# Tuning a minibinder against a Bacillaceae flagellar protein

Target, a flagellar protein from Bacillaceae: MTFAELIHLLRTHAELHESLLVLARRKTEVLKKNDIEALSALLADEQKHLFAIRQLEERRRRWLKEVLGDETATVAQCEAMAKGKEREELRECRERLKQAVNAVAEANELNRQLIEQSLQFVTAMIETFTPTPSTYSRTQDYTPPPDRPLFESKA

Starting binder: MTRAELLARLAEFIRRSGASPEERKQLLLRLLFAVGGEFNDDDWDEFLRAYEESIPDSEPAIEGIRAYRDAQRAAR

Predicted complex (target, then binder):
């Protein structure tokens, strides 16, 4: 039994996540600058990476079913079955992929927080805005409030 | 607040607040980045109209906004 195909799939998977990390970090700067053209290009590249990752996951699942009879086998289980150089390569792939996945998750969380802050900013601006109060119907004109004894008595 | 209400309220704010063209651009793009992934076709039409009405010499940015819309649609 050889793990050569699994090792190849895992290396490619790690490389795709490392590339996703570069995109996620560029997205942070693009969001800070409101650069719509750069964001559109990044989203397109991001979708290509996600599609390729899904394809790698399907190939890995199929390989596990065909070779081990268990499509749910983990990389750690495969590492325990492997010997010599293949065991070391699987261990390295597992650690590389784990680190890349965690780094992407951290970068994505930062980007989510920046987007939420932008929404909070826009919402706060809108909610502090007071529309003209004269609009009970489309035919009413603005009527300024009367001069003051009323407001003086409210204190 | 729904995304349609937020867009309508932002467009009204821009029209009535006296915001500068650069301020209008920043607010519209912040909204787009925050909720544009959830826009339906009517939301896109309204956003593009609001942008064109609010921002002088908007053609280069409109091209970028359309590309963003197309990227969002492809992801669905």
């Amino acid at each position: 039994m050889t793990f050569a195909e699994l090792i190849h799939l895992l290396r490619t998977h790690a490389e795709l996540h490392e590339s996703l990390l570069v995109l996620a970090r560029r997205k942070t700067e693009v969001l800070k600058k409101n650069d719509i053209e750069a964001l559109s290009a990044l989203l397109a590249d991001e979708q290509k990476h996600l599609f390729a990752i899904r394809q790698l996951e399907e190939r890995r699942r199929r390989w596990l079913k065909e070779v081990l009879g268990d499509e749910t086998a983990t990389v750690a289980q495969c590492e325990a079955m492997a010997k010599g150089k293949e065991r070391e390569e699987l261990r390295e792939c597992r650690e590389r992929l784990k680190q890349a996945v965690n780094a992407v998750a951290e970068a994505n969380e930062l980007n989510r927080q920046l987007i939420e802050q932008s929404l909070q900013f826009v919402t706060a601006m809108i909610e502090t805005f007071t529309p003209t109060p004269s609009t009970y119907s489309r035919t009413q004109d603005y009527t300024p409030p009367p001069d003051r004894p009323l407001f003086e008595s409210k204190a | 607040m729904t995304r349609a209400e937020l867009l309508a309220r932002l467009a009204e704010f821009i029209r009535r607040s006296g915001a500068s063209p650069e301020e209008r651009k920043q607010l519209l793009l912040r909204l787009l980045f925050a909720v544009g992934g959830e826009f339906n076709d009517d939301d896109w039409d309204e956003f593009l109209r609001a942008y064109e009405e609010s921002i002088p010499d908007s053609e280069p940015a409109i091209e970028g906004i359309r590309a963003y819309r197309d990227a969002q649609r492809a992801a669905r």

All structures and outcomes here were computed, and none was confirmed by experiment.

## Helix 1 and the target's Ile126 and Phe129

In trial 1, with R16Y and L31A, predicted affinity stayed about level with the starting design. Binder Tyr16 lay against target Phe129, as the arginine had, and also reached Tyr136. Binder position 31 only grazed target Val122 as either leucine or alanine. Neither mutation was kept.

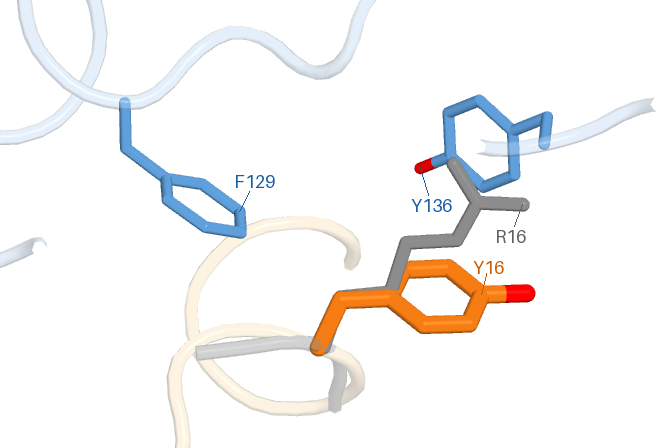
R16Y near target Phe129 and Tyr136, with the old binder overlaid on the new pose (old side chain gray, new one orange, target residues blue). Dashes in these pictures mark polar contacts in a single prediction; some don't hold up in repeat predictions, and the text doesn't count them.

Trial 2 altered the binder by F13Y and L27A, and its modelled grip was essentially unchanged. Binder Tyr13 kept the ring contacts with target Met125 and Phe129, so the added hydroxyl seemed tolerable. Binder position 27 traded target Phe121 for Met125. The starting design remained the current lead.

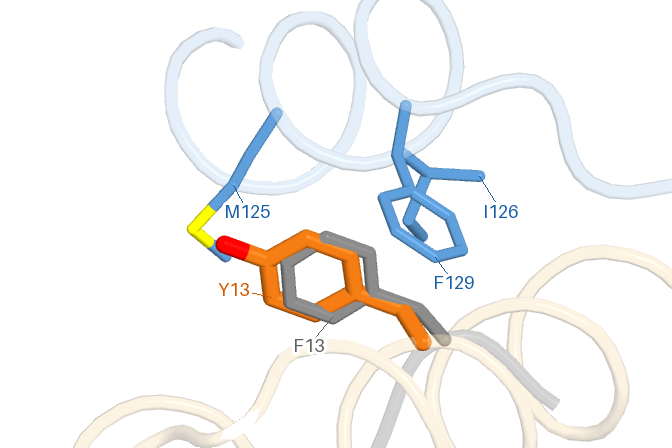
F13Y with target Met125, Ile126 and Phe129.

In trial 3, R9I and A67L were expected to lower affinity sharply, and were dropped. Binder Ile9 still leaned on target Ile126, and position 67 still only brushed target Ser40. Binder Arg16 lost target Phe129, but the contacts did not explain so large a fall.

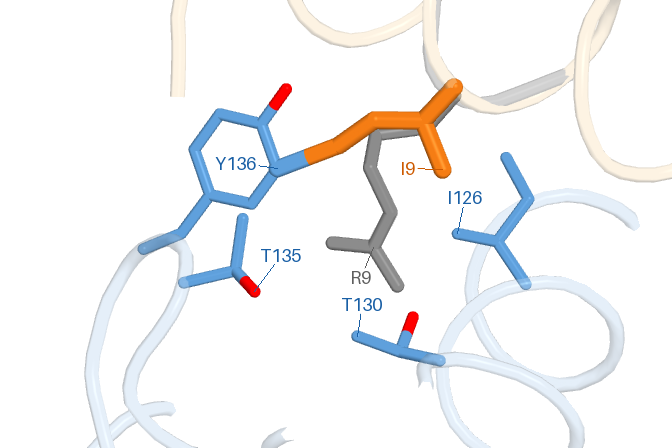
R9I with target Ile126, Thr130, Thr135 and Tyr136, the old binder overlaid on the new pose.

## Helix 4 beside the target's Ala44

Trial 4, A50V with A71E, stabilized the predicted complex. Binder position 50, in helix 3, had no lasting target contact before or after. In helix 4, Ala71 had hardly reached target Ser40 and Leu43, whereas Glu71 rested on Ala44. Its extra length was a plausible cause, though it was not tested alone. Both mutations entered the current lead.

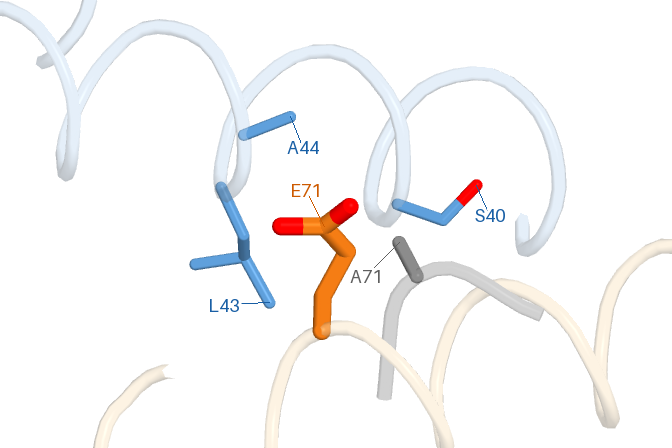
A71E with target Ser40, Leu43 and Ala44.

Trial 5 evaluated S17D and E71D, and the prediction was unfavorable. Binder Asp71, one methylene shorter than glutamate, lost target Ala44, while Asp17 gave up the serine's faint contact with target Phe129. Shorter reach at 71 or a charge near that aromatic ring could have been responsible. Neither was kept.

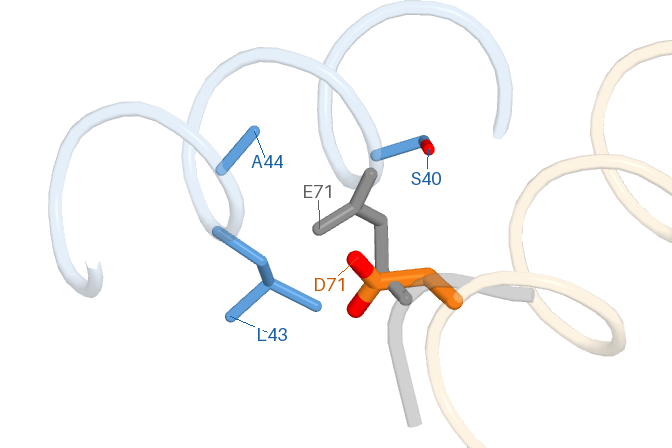
E71D with target Ser40, Leu43 and Ala44.

## Helices 1 and 2, from the target's Phe129 to Asn34

Trial 6, F13W with Q26Y, was predicted to bind far worse than the current lead, and was discarded. Binder Trp13 retained target Met125 and Phe129. Tyr26 added contacts with target Phe121 and Leu150 but lost the glutamine's hydrogen bond to Asn34. Binder Arg30 gained a hydrogen bond to target Ser118 while leaving Phe121 and Val122, suggesting that the larger rings disturbed nearby packing.

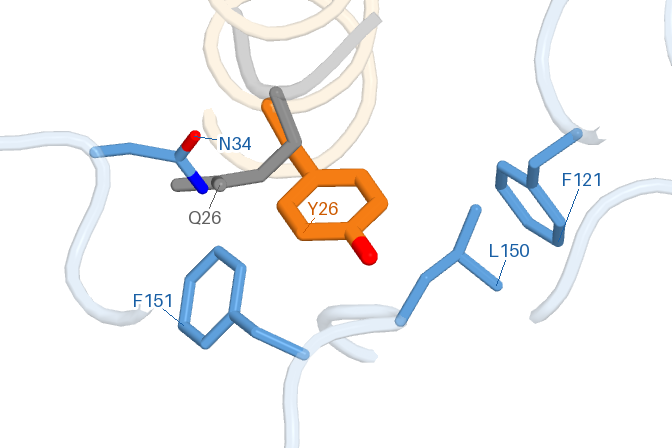
Q26Y with target Asn34, Phe121, Leu150 and Phe151.

In trial 7, with F13A and G64D, predicted affinity rose, and both were carried forward. Binder Ala13 kept target Met125 but lost Phe129. Meanwhile, binder Arg9 gained hydrogen bonds to target Thr130, including its backbone, and binder Glu12 settled against that residue. Removing the ring may have let helix 1 fit more closely. In helix 4, Asp64 made fuller contact with target Ile36 than glycine had, despite the like charge of target Glu37 nearby.

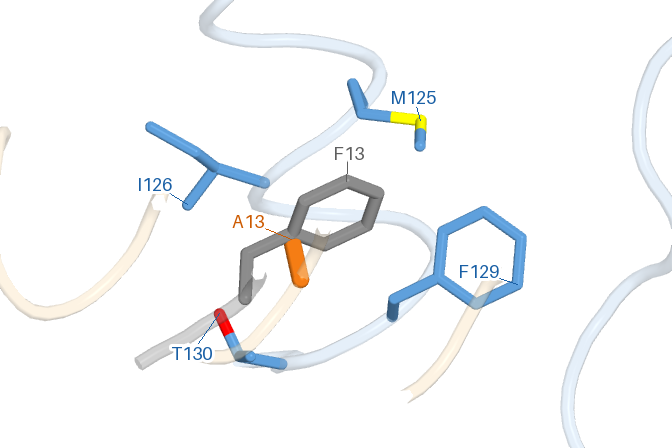
F13A with target Met125, Ile126, Phe129 and Thr130.

Trial 8 altered the binder by S17L and F33M, which greatly loosened its modelled grip. Binder Leu17 added target Met125 to the serine's Phe129 contact, while Ala13 lost Met125. Binder Met33 touched target Leu31, Asn34, Ile36 and Leu39, as the phenylalanine had, plus Asp35. The contacts gave no clear explanation, although a flexible chain may fill this largely hydrophobic site less well than a rigid ring. The pair was dropped.

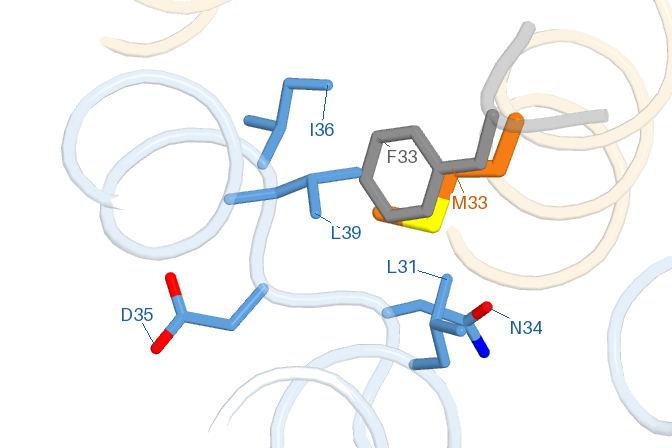
F33M with target Leu31, Asn34, Asp35, Ile36 and Leu39.

In trial 9, R16M and S17T were expected to weaken binding greatly, and were not kept. Binder Arg16 had contacted target Phe129 and Thr130 and hydrogen-bonded to the Phe129 backbone, a bond methionine's side chain cannot donate. Neither new residue held a steady target contact. The pose shifted, and even binder Ile65 lost target Ile36, so this end of helix 1 may have helped position the whole binder.

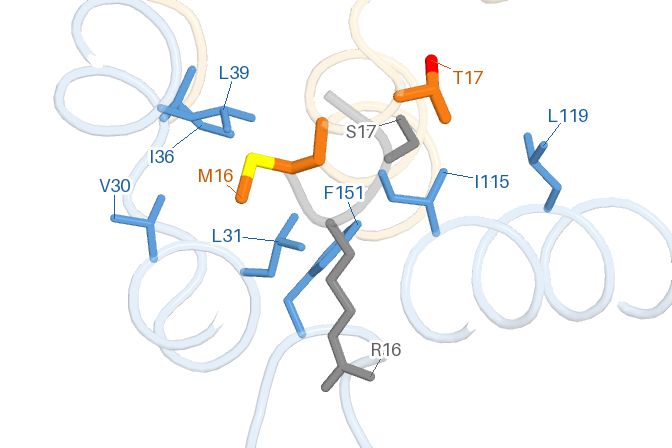
R16M and S17T, with the old binder overlaid on the new pose and target residues including Leu31, Ile36, Leu39 and Leu119.

Trial 10, R9Y with E71K, left the predicted complex about as stable, so the current lead stood. Binder Tyr9 kept target Ile126 but lost the arginine's salt bridge to Glu127 and hydrogen bonds to Thr130. Binder Lys71 stayed on target Ser40, Leu43 and Ala44, without the hydrogen bond to the Ala44 backbone. Packing appeared to matter more than charge at these positions.

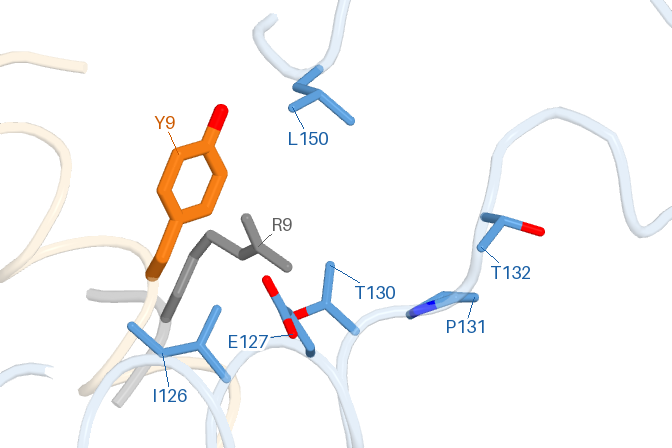
R9Y with target Ile126, Glu127, Thr130 and their surroundings.

Trial 11 evaluated A13L and F33D, and the prediction was strongly unfavorable. The variant could not be placed reliably on the target and was discarded. Binder Ala13 had touched target Met125, and Phe33 had sat among target Leu31, Ile36 and Leu39. Putting a carboxylate among those hydrocarbons was probably costly, though Leu13 may have contributed.

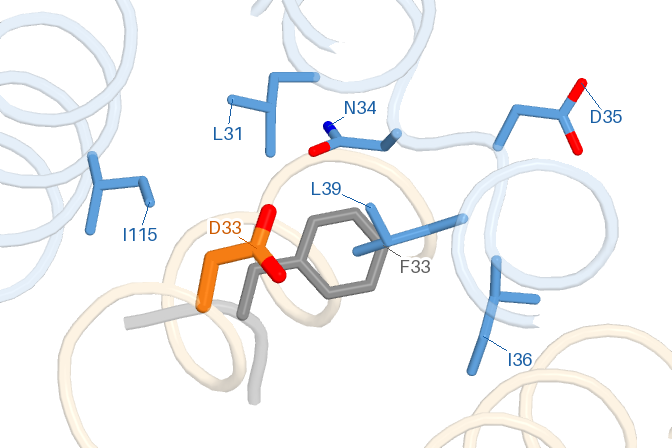
F33D laid onto the earlier pose, with target Leu31, Asn34, Ile36 and Leu39.

Trial 12, R9Y with F33Q, was predicted to bind far worse than the current lead and was also dropped. Again, no dependable binding arrangement emerged. Since R9Y had been tolerated in trial 10, suspicion fell on binder Gln33: even an uncharged polar group seemed a poor replacement for the ring.

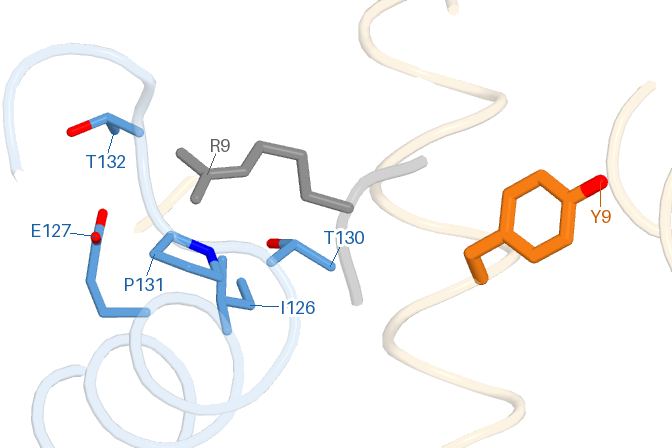
R9Y laid onto the earlier pose, with target Ile126, Glu127 and Thr130.

## The end of helix 4 and the target's Glu46

In trial 13, with Q26S, A67R and A75R, predicted affinity increased, and all three joined the current lead. Binder Ser26 preserved the hydrogen bond to target Asn34 with less bulk, and Arg67 only skimmed target Ser40, like the alanine. Binder Ala75 had touched just target Gln47. Arg75 added packing on Leu43, a hydrogen bond to its backbone and a salt bridge with Glu46, despite the positive target Lys27 nearby. That made it the likeliest contributor, although it was never isolated.

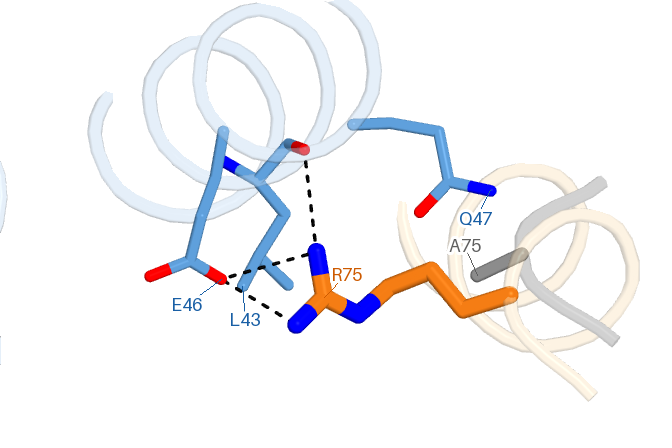
A75R with target Leu43, Glu46 and Gln47.

## Across the interface, from the target's Val122 to Ser40

Trial 14 altered the binder by L10A, S17A and L27M, and its modelled grip loosened. Binder Ala10 kept target Ile126 but lost Val122, while Ala17 stayed on target Phe129. Binder Met27 held target Met125 and exchanged Phe121 for Val122 and Phe151. Binder Arg30 also came away from target Phe121 and Val122, so poorer coverage of this hydrophobic patch was a possible cause. None was kept.

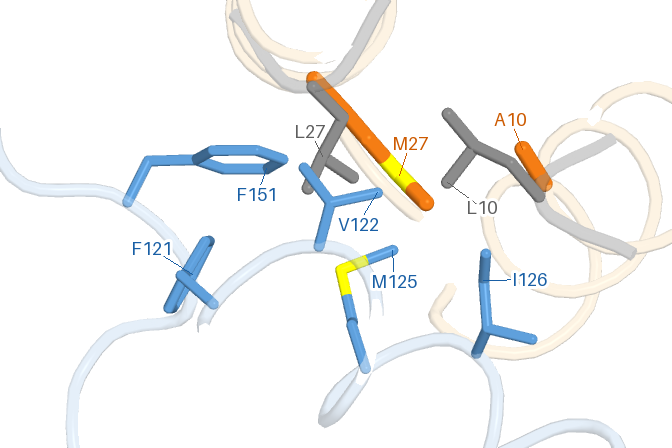
L27M and L10A with target Phe121, Val122, Met125, Ile126 and Phe151.

In trial 15, R16K, F33Y and E71D were expected to lower affinity sharply, and were dropped. Binder Lys16 still touched target Phe129 but lost the backbone hydrogen bond and Thr130. Binder Tyr33 kept target Leu31 and Leu39 but lost Asn34 and Ile36, perhaps because its hydroxyl fitted poorly. Binder Asp71 hydrogen-bonded to target Ser40 instead of reaching Leu43 and Ala44. Each conservative swap shed contacts, and their effects could not be separated.

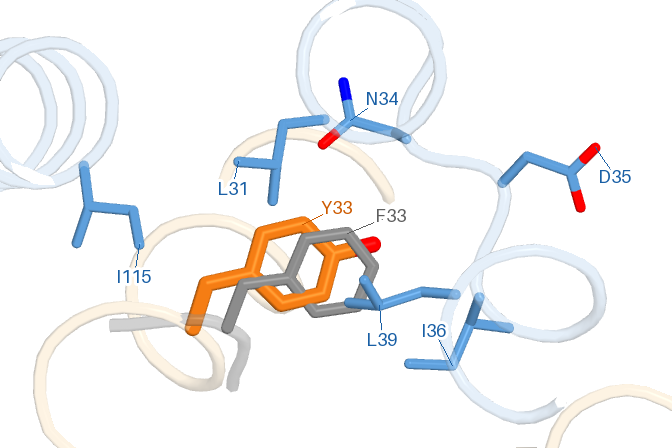
F33Y with target Leu31, Asn34, Ile36 and Leu39.

Trial 16, A13F with E23Q, destabilized the predicted complex and was not adopted. Where alanine had made only light contact, binder Phe13 again covered target Met125 and Phe129. Binder Arg9, however, lost its bonds to target Glu127 and Thr130. This mirrored trial 7 and suggested that the ring changed how helix 1 sat. Binder position 23 also lost target Phe151, leaving the cause uncertain.

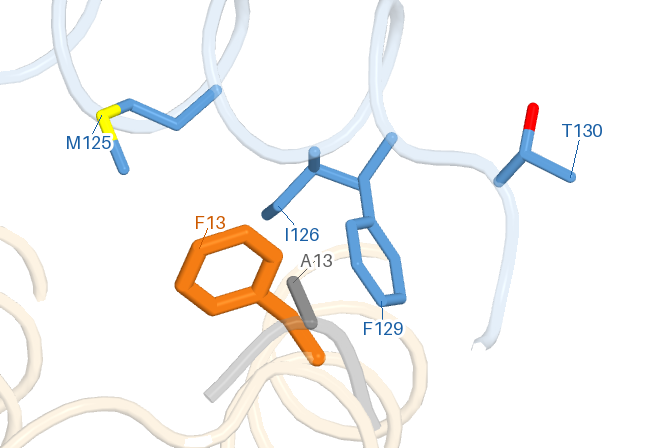
A13F with target Met125, Ile126, Phe129 and Thr130.

Trial 17 evaluated A13V and E71Q, and the prediction was neutral, so the current lead stood. Binder Val13 made fuller contact with target Ile126 and Phe129, while Arg16 lost its packing on Phe129 and Thr130. Binder Gln71 moved from target Leu43 and Ala44 to Ser40, hydrogen-bonding to its backbone. Gains and losses may have balanced.

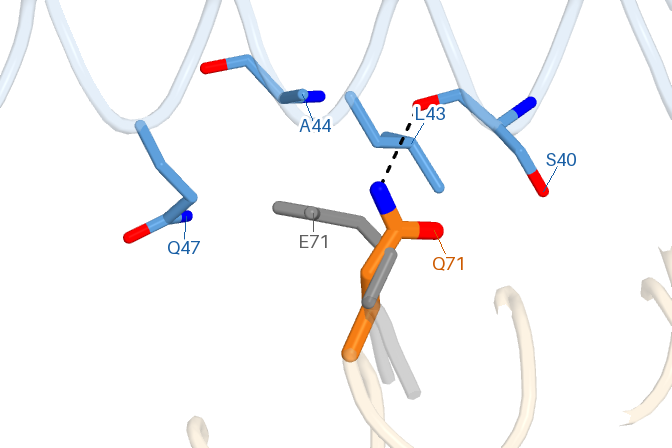
E71Q with target Ser40, Leu43, Ala44 and Gln47.

## The whole interface

The best design came from trial 13 and carried F13A, Q26S, A50V, G64D, A67R, A71E and A75R. It was predicted to bind far better than the start, with a confidently modelled interface.

Final binder: MTRAELLARLAEAIRRSGASPEERKSLLLRLLFAVGGEFNDDDWDEFLRVYEESIPDSEPAIEDIRRYRDEQRARR

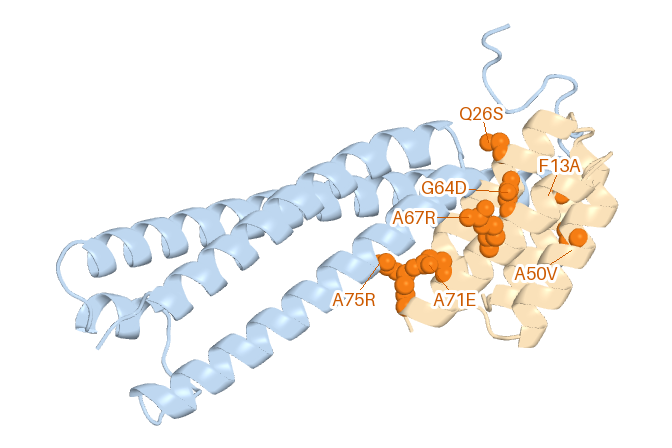
The final complex, with the target pale blue, the binder pale orange and the side chains that differ from the start as orange spheres.

The predictions favored phenylalanine at binder position 33, among target Leu31, Ile36 and Leu39. Every variant replacing it did far worse, though each also carried other mutations. The best design also kept binder Leu10, Leu27 and Arg30 over target Phe121, Val122, Met125 and Ile126, and binder Tyr68 against target Ile36, Leu39 and Leu43.

On binder helix 1, they favored small side chains at 13 (alanine or valine), with Arg16 and Ser17 beside target Phe129. Position 9 accepted arginine or tyrosine. On helix 2, serine at 26 sufficed to hydrogen-bond to target Asn34. On helix 4, they favored long polar side chains: glutamate, lysine or glutamine at 71, and arginine at 75 facing target Glu46.

The predictions argued against polar groups at binder position 33, aspartate at 71, and added aromatic bulk at 13 and 26 together.